The target was an HPt domain-containing protein from fungi.

Target sequence: MDDDEEEREFSKSIVYDFFTQAESTFQKMDSNLEKKDLAQLSALGHFLKGSSATLGLTKVKDSCEKIQHFGAHKDGTGEKEEPDDEKCLKNCKETIKQAKAEFEEVEAALRKFYRDEGTAAPASS

Starting minibinder sequence: QMLAAMMALHYRRGAKGPAAYFLRIAMDDEELRRLLRERGFSEEEIEELFRDAEEYEREWRRSQ

Computed backbone of the complex, before any changes:
């Protein structure tokens, strides 16, 4: 009906799908930290980096890029090797904590935005 | 950058505090200023957006 309302409903759908994928990805990251699987951590970081970049969530994207590098035995910039597995795992763990915090802040702001600026009543589910 | 560009548009259409706050937490201030200039914001509008974001954040933190 209204172009502005259609854009909000379209972007809302994309954003809420992203929330689901990000939550699932963070859960997989936690599992792979337990398994000490750096290769999987790197792949998960790469995946979430792409999704975050598409939405313009640059802080989350940058943290995911660091996870990608640490999981690939690199430093945070990706320019130098870090062959020590335990140091890479520690760096991943700390950076995942940071990425979760950045994501949670953005998630809360976006959920409130779509609730406050939407005209529809909250969903019953 | 699709969502960030849409939020800048929503800001101009009246979603002042919420859109401004999202933009401030999603990216660095320098990156945000660059985005807003690309979208045709004047320097005055940019500073107003930063003030709106700060005011909204204070209100949010008071309400949890």
């Amino acid at each position: 009906m209204d172009d502005d309302e259609e854009e909000r409903e379209f972007s809302k759908s994309i954003v809420y799908d992203f929330f689901t994928q990000a939550e699932s990805t963070f859960q997989k990251m936690d599992s792979n930290l337990e398994k000490k699987d750096l290769a999987q951590l790197s792949a998960l970081g790469h995946f979430l980096k792409g999704s975050s970049a598409t939405l313009g969530l640059t802080k989350v994207k940058d943290s995911c890029e660091k996870i990608q590098h640490f999981g690939a035995h690199k430093d945070g910039t990706g320019e130098k090797e870090e062959p020590d597995d335990e140091k890479c795992l520690k760096n991943c763990k700390e950076t995942i904590k940071q990425a979760k915090a950045e994501f949670e802040e953005v998630e809360a702001a976006l959920r409130k935005f779509y609730r406050d600026e939407g005209t529809a009543a909250p969903a019953s589910s | 950058q699709m969502l960030a560009a849409m939020m800048a548009l929503h800001y101009r259409r009246g979603a002042k505090g919420p859109a401004a706050y999202f933009l401030r937490i999603a990216m660095d201030d320098e990156e945000l200023r660059r985005l807003l200039r690309e979208r045709g914001f004047s320097e005055e509008e940019i500073e107003e957006l930063f003030r709106d974001a700060e005011e909204y954040e204070r209100e949010w933190r008071r309400s949890q």

Nothing here was measured: all structures and binding outcomes are computational predictions.

## Variant 1: M2I

The change was M2I, and the predicted hold on the target was neither tighter nor looser than that of the starting design, which remained the reference. In binder helix 1, M2 had rested against target I14. Isoleucine gave up that contact and made a hydrogen bond, backbone to backbone, with target T54. Binder A15 also lost touch with target E117. The methionine's contact appeared dispensable.

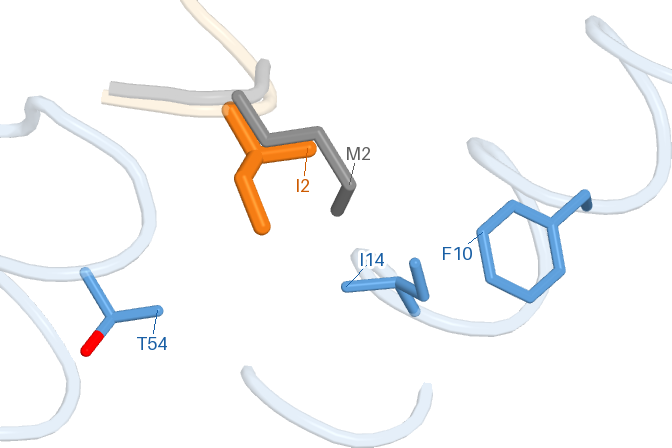
M2I near target F10, I14 and T54, with the old side chain in gray, the new one in orange and target residues in blue. The close-ups each come from a single predicted structure, whose polar contacts are dashed; the text goes by what most predictions agree on, which may be fewer bonds.

## Variant 2: L3V

For this binder, L3V was predicted to be roughly binding-neutral, and it was not kept. L3, in helix 1, had sat in a hydrophobic patch formed by target V15, L55 and L110. The shorter valine reached only the first two, which was apparently enough. Binder A15 and Y56 also lost their contacts with target E117 and K112, respectively.

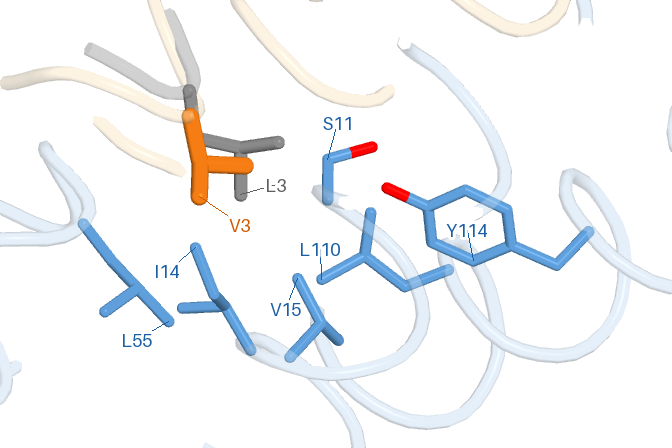
L3V among target S11, I14, V15, L55, L110 and Y114.

## Variant 3: L3P

With L3P swapped in, the modelled binder ended up binding much like the reference, which stayed in place. Proline, like valine, met target V15 and L55 but missed L110. It usually disrupts helices, but is often tolerated in a first turn, as it probably was here.

Elsewhere, binder R24 gained a backbone hydrogen bond to target K59. Hydrogen bonds from binder Q1 to target T54 and from binder Y21 to target E105 disappeared, as did the contact of binder A15 with target E117.

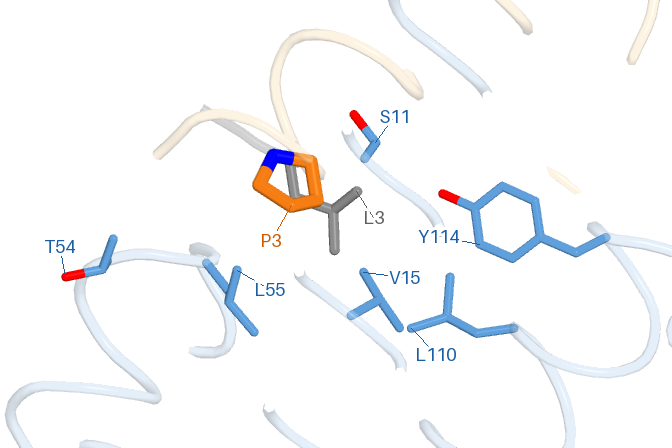
L3P with target S11, V15, T54, L55, L110 and Y114.

## Variant 4: Q1N

With Q1N, the computed hold on the target was essentially unchanged, and the change was set aside. At the binder's N terminus, Q1 had shared a main-chain hydrogen bond with target T54. Asparagine only grazed target T54, L55 and G56, suggesting that this terminal hydrogen bond contributed little.

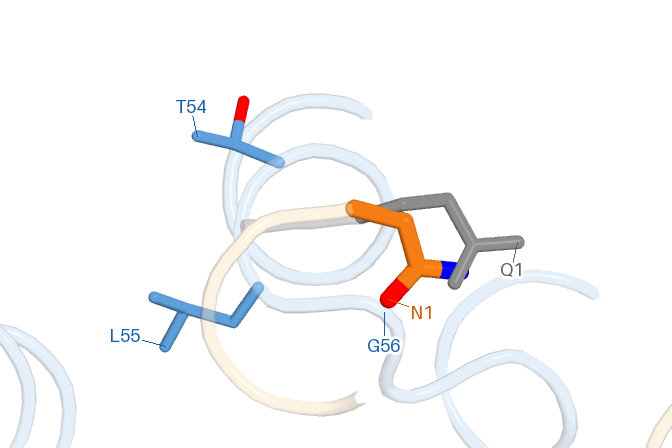
Q1N beside target T54, L55 and G56.

## Variant 5: R39E

Given R39E, binding was expected to be about the same, and the reference stood. Neither arginine nor glutamate at this helix 3 position made lasting contact with the target, which probably explained why a charge reversal was tolerated. A new contact between binder A26 and target L57 brought no evident benefit.

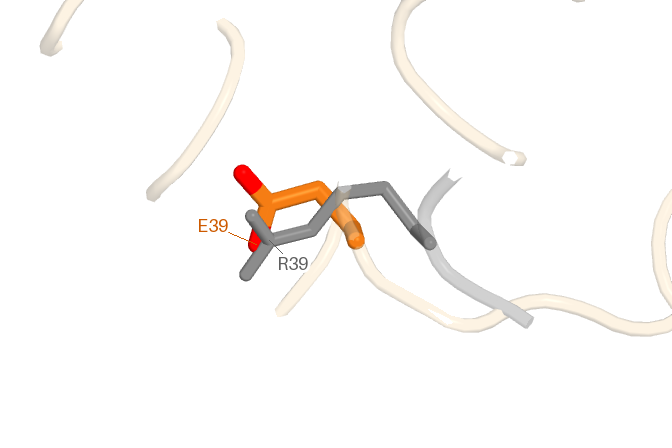
R39E, with no target residue near enough to be drawn.

## Variant 6: D28S

After D28S, the binder showed a large gain in predicted affinity, and this variant became the reference. D28, in the loop between binder helices 2 and 3, had only brushed target K59. Serine instead formed a backbone hydrogen bond to target T58.

Aspartate is costly to strip of water unless it finds a good partner, so a small neutral residue may have let the loop settle more easily against the target. The gain came even though binder A15 and Y56 parted from target E117 and K112.

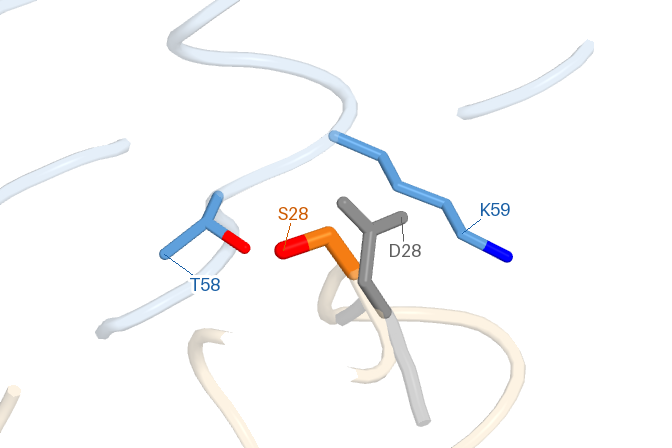
D28S next to target T58 and K59.

## Variant 7: R13I

The change was R13I, and the predicted hold on the target was far looser, so arginine stayed. From helix 1, R13 had lain against target D4 and formed salt bridges with target D4 and E7. Isoleucine, short and uncharged, found no stable partner in this acidic stretch. Binder L3 also lost a main-chain hydrogen bond with target L55, and binder F22 lost contact with target V106. The missing charge pairing was the likeliest cause of the drop.

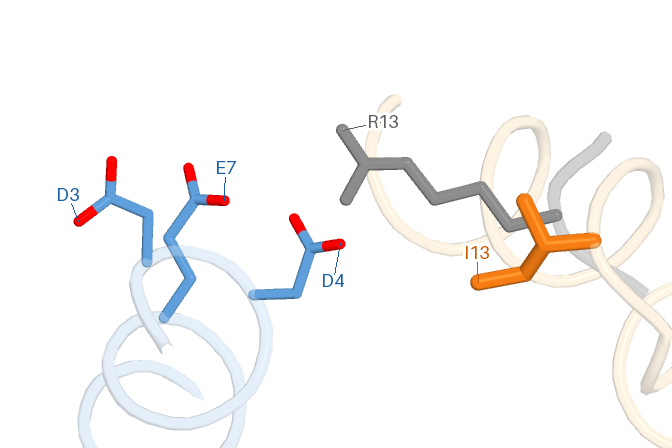
R13I with target D3, D4 and E7.

## Variant 8: L9K and F22Q

For this binder, L9K with F22Q was predicted to hinder binding, and neither was carried forward. In helix 1, L9 had scarcely reached target E7, whereas lysine formed salt bridges with target D4 and E7. In helix 2, F22 had nestled among target L57, V106 and L110. Glutamine lay against target A109 and L110 instead, hydrogen bonding to the latter's backbone, and binder A26 picked up a contact with target L57.

Replacing an aromatic ring with a polar amide in a hydrophobic patch plausibly cost more than the new salt bridges returned, but neither change was tested alone.

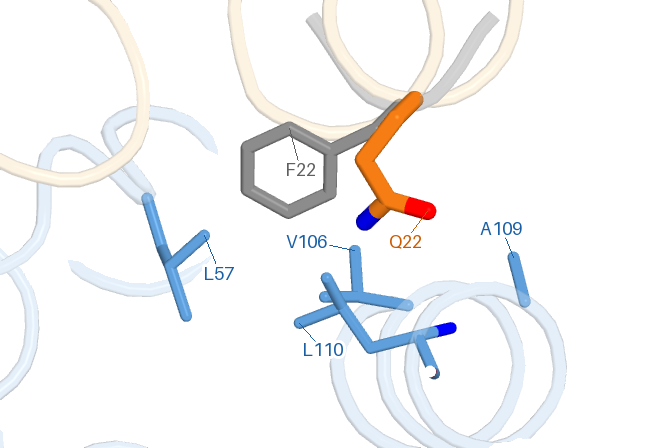
F22Q among target L57, V106, A109 and L110.

## Variant 9: Y21F and W60F

Swapping in Y21F and W60F gave a stronger binder in the predictions, and both changes joined D28S in the reference. In helix 2, F21 kept the tyrosine's contact with target A109 but, lacking a hydroxyl, lost its hydrogen bond to target E105. In helix 4, F60 covered target A108, A109 and K112, just as tryptophan had. Binder A26 gained a contact with target L57.

Plain nonpolar rings may have suited the surface around these target alanines. However, the contacts did not clearly explain the gain, and it could not be assigned to either change.

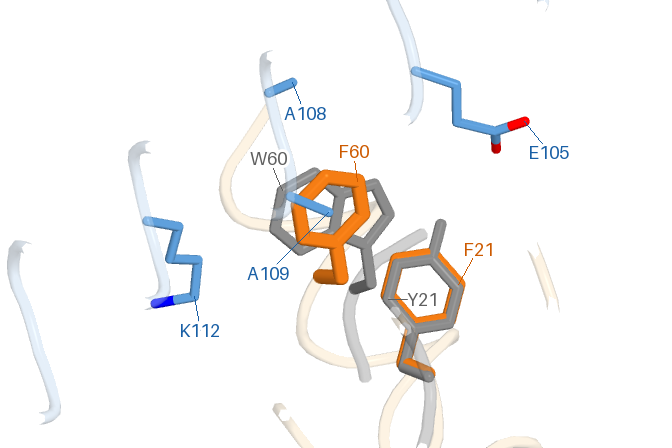
W60F and Y21F with target E105, A108, A109 and K112.

## Variant 10: I25N

With I25N, the modelled hold on the target loosened sharply, and the change was dropped. I25, in helix 2, had pressed against target E105 and V106, while asparagine made only glancing contact with these and with target K59. A polar amide was probably a poor substitute for branched hydrocarbon against a valine and the aliphatic stem of a glutamate.

Binder L3 also lost its main-chain bond with target L55, and binder F60 its contact with target A109. A new hydrogen bond from binder Y56 to target D116 did not compensate.

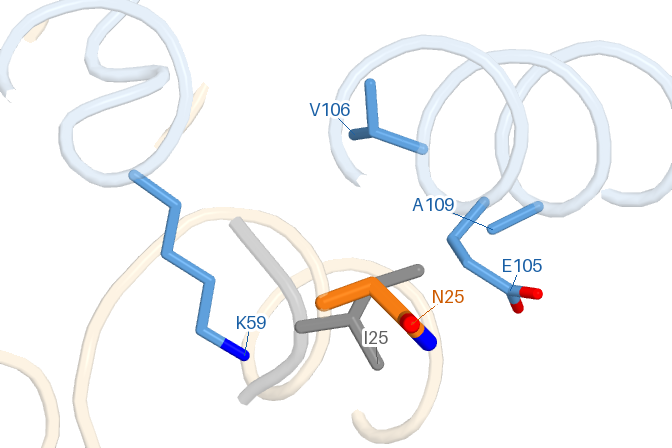
I25N near target K59, E105, V106 and A109.

## Variant 11: E31A

Given E31A, binding was expected to improve, and the variant became the reference. E31, in helix 3, had touched and hydrogen bonded to target T58, but it had also placed a negative charge close to target D62. Alanine kept the contact without the hydrogen bond or the charge, so relief of repulsion was a likely explanation.

The backbone hydrogen bond from binder S28 to target T58, absent from the preceding reference, reappeared. Binder H10 lost its hydrogen bond to target D4, and binder A26 its contact with target L57.

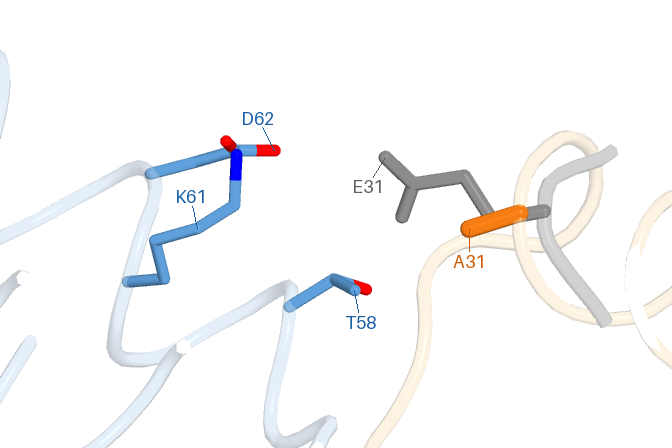
E31A beside target T58, K61 and D62.

## Variant 12: A31I

After A31I, the binder showed a loss in predicted affinity relative to the reference, so alanine was retained. Although larger, isoleucine only skimmed target T58, against which alanine had fitted. Backbone hydrogen bonds from binder R24 to target K59 and from binder S28 to target T58 were both lost. The branched side chain may have kept the neighboring loop from seating, a cost not offset by renewed contacts of binder F22 and A26 with target V106 and L57.

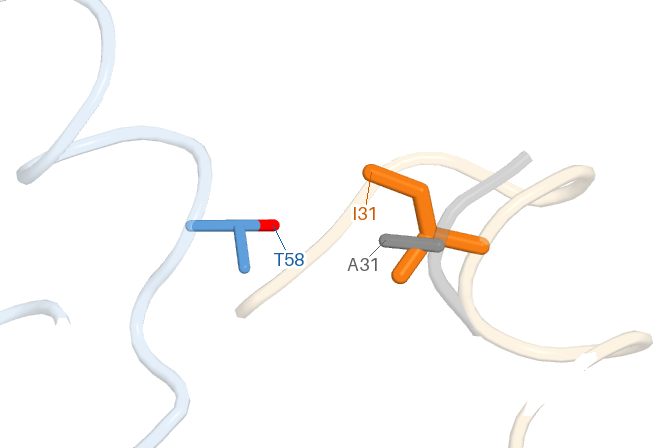
A31I next to target T58.

## Variant 13: M2Q

The change was M2Q, and the computed hold was neither tighter nor looser, leaving the reference as it was. Binder M2 had contacted target I14 and shared a main-chain hydrogen bond with target T54. Glutamine lay against target L55 and G56 instead. Together with M2I, this suggested a permissive position, open to polar and nonpolar residues.

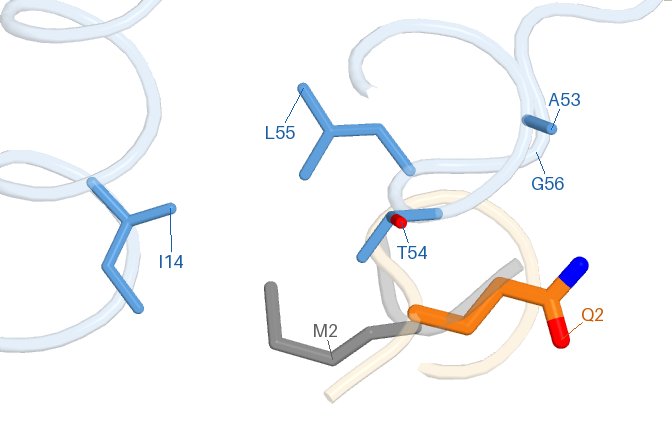
M2Q with target I14, A53, T54, L55 and G56.

## Variant 14: L3Y and A26L

For this binder, L3Y with A26L was predicted to hinder binding severely, and both were discarded. Binder L3 had occupied the patch of target V15, L55 and L110, with a main-chain bond to L55. Binder A26, in helix 2, had made backbone-to-backbone hydrogen bonds with target T58 and K59.

The variant could not be placed reliably on the target, so its contacts offered no explanation. Both changes added bulk at close-fitting sites, making crowding plausible, but either or both could have been responsible.

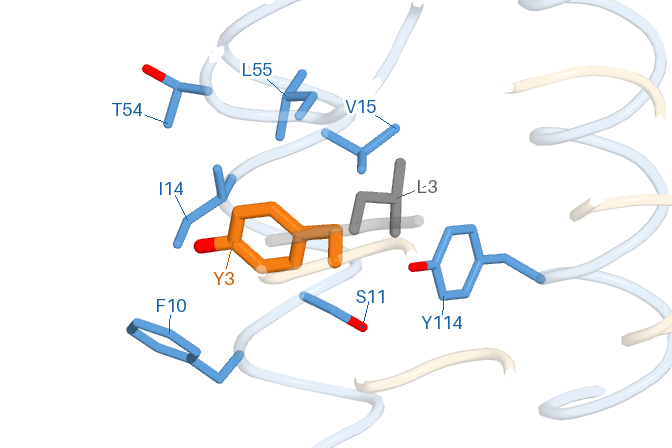
L3Y with target F10, S11, I14, V15, T54, L55 and Y114.

## Variant 15: Y56W

Swapping in Y56W gave a much weaker binder in the predictions, and tyrosine stayed. In helix 4, Y56 had been in only marginal contact with target K112 and D116. Tryptophan leaned more fully on target K112, and binder F22 gained contact with target V106. These contacts did not account for the loss. The larger ring might have fitted poorly within the binder, though this remained conjecture.

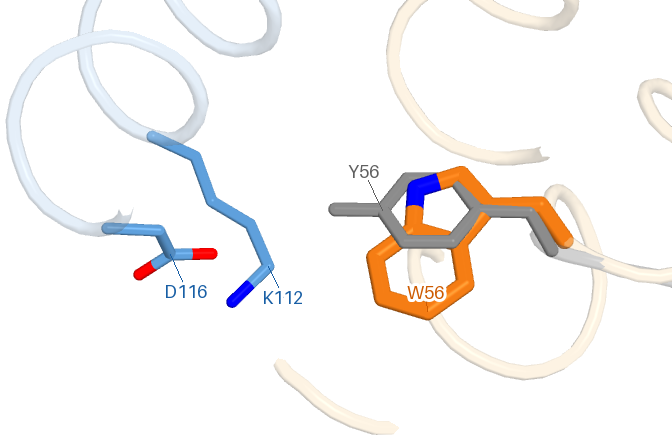
Y56W near target K112 and D116.

## Variant 16: R61K

With R61K, the predicted hold on the target was about unchanged, and the reference kept arginine. R61, in helix 4, had formed a salt bridge with target E105, whereas lysine made no persistent target contact. This bridge appeared to matter far less than those of binder R13.

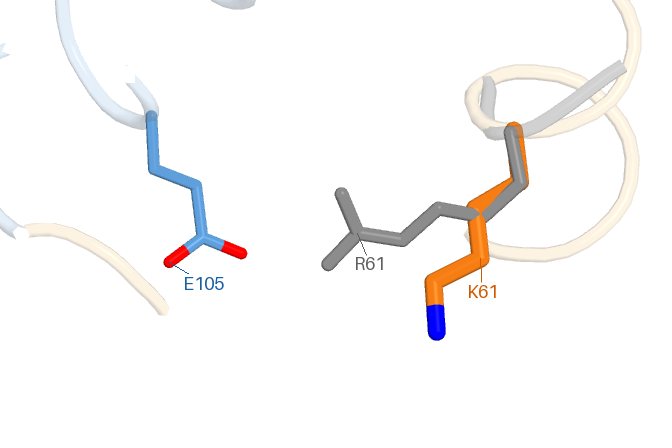
R61K with target E105.

## Variant 17: M6L and I25N

Given M6L and I25N, binding was expected to be greatly diminished, and the pair was not adopted. In helix 1, M6 had spanned target E7 and S11, while leucine reached only E7. Binder N25 again replaced close contact with target E105 and V106 with a faint touch on these and target K59.

Binder M2, A31 and F60 lost contacts with target I14, T58 and A109, respectively, while binder A15, F22 and A26 gained them with target E117, V106 and L57. I25N alone had caused a large drop in an earlier reference and could have explained this one, leaving the effect of M6L unknown.

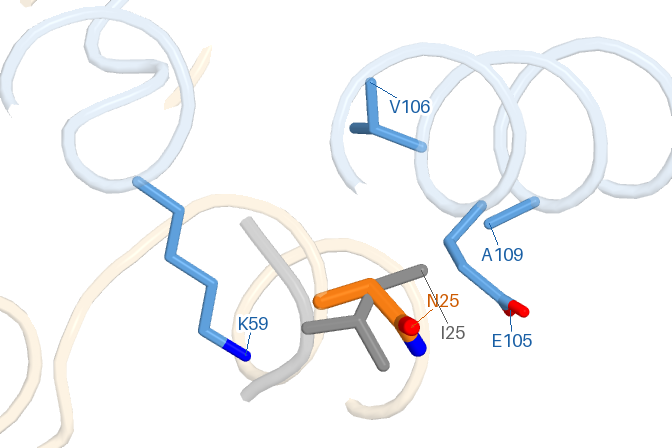
I25N beside target K59, E105, V106 and A109.

## Variant 18: Q1N and I25D

After Q1N and I25D, the binder showed a large loss in predicted affinity, and the reference was retained. Binder Q1 had made main-chain hydrogen bonds with target A53 and T54 and touched G56, while binder I25 had covered target E105 and V106. No trustworthy bound arrangement emerged for the variant.

Since Q1N had been neutral in the starting design, I25D was the likelier cause. Like asparagine, aspartate would remove hydrophobic contact, and it would also bring a negative charge toward target E105.

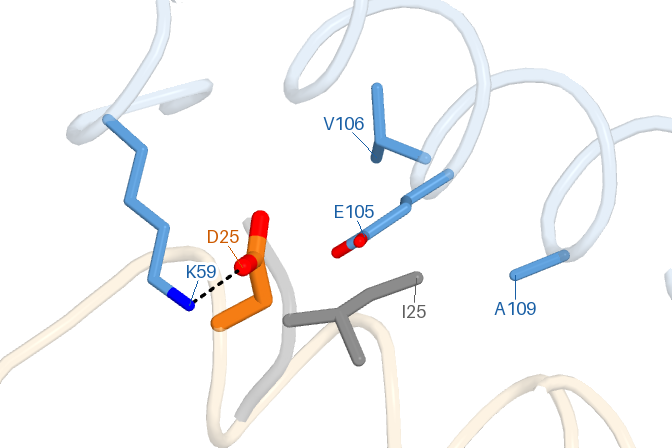
I25D with target K59, E105, V106 and A109.

## The resulting design

The best design overall was variant 11, which carried Y21F, D28S, E31A and W60F. It was predicted to bind far better than the starting design, and its interface was modelled with confidence.

Final sequence: QMLAAMMALHYRRGAKGPAAFFLRIAMSDEALRRLLRERGFSEEEIEELFRDAEEYEREFRRSQ

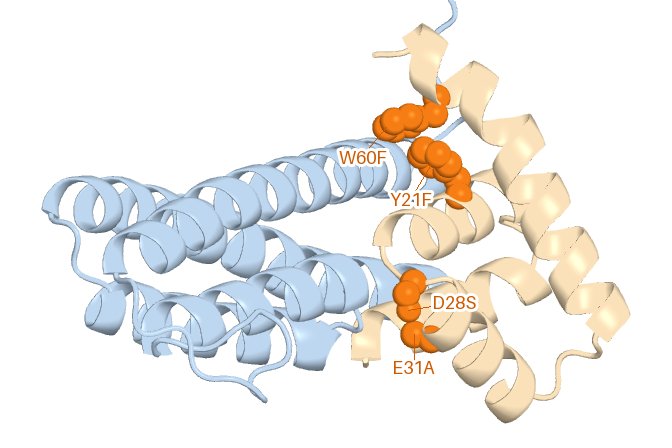
The whole final complex, with the target in pale blue, the binder in pale orange and the side chains that differ from the start as orange spheres.

## What the predictions favored

The predictions favored a hydrophobic center, with binder L3, F22 and I25 covering target V15, L55, L57, V106 and L110. Position 25 did best with its branched nonpolar side chain, and position 22 probably with its aromatic ring, while position 3 also accepted valine or proline. Phenylalanines at binder positions 21 and 60 were favored as a pair around target A109. Binder M7, H10 and P18 met target F113 but were never varied.

Around that center, the predictions favored arginine at binder position 13, paired with target D4 and E7. Near target T58 and K59 they favored small neutral residues, serine at binder position 28 and alanine at 31, which seemed to allow close backbone hydrogen bonding. Binder positions 1, 2, 39 and 61 tolerated the single changes tried.

The changes to avoid, on these predictions, were removing the positive charge at binder position 13, putting a polar residue at 25, placing acids at 28 or 31, and adding bulk at 31 or 56. A polar residue at 22 and larger residues at 3 and 26 also looked unfavorable, though that evidence came only from paired changes.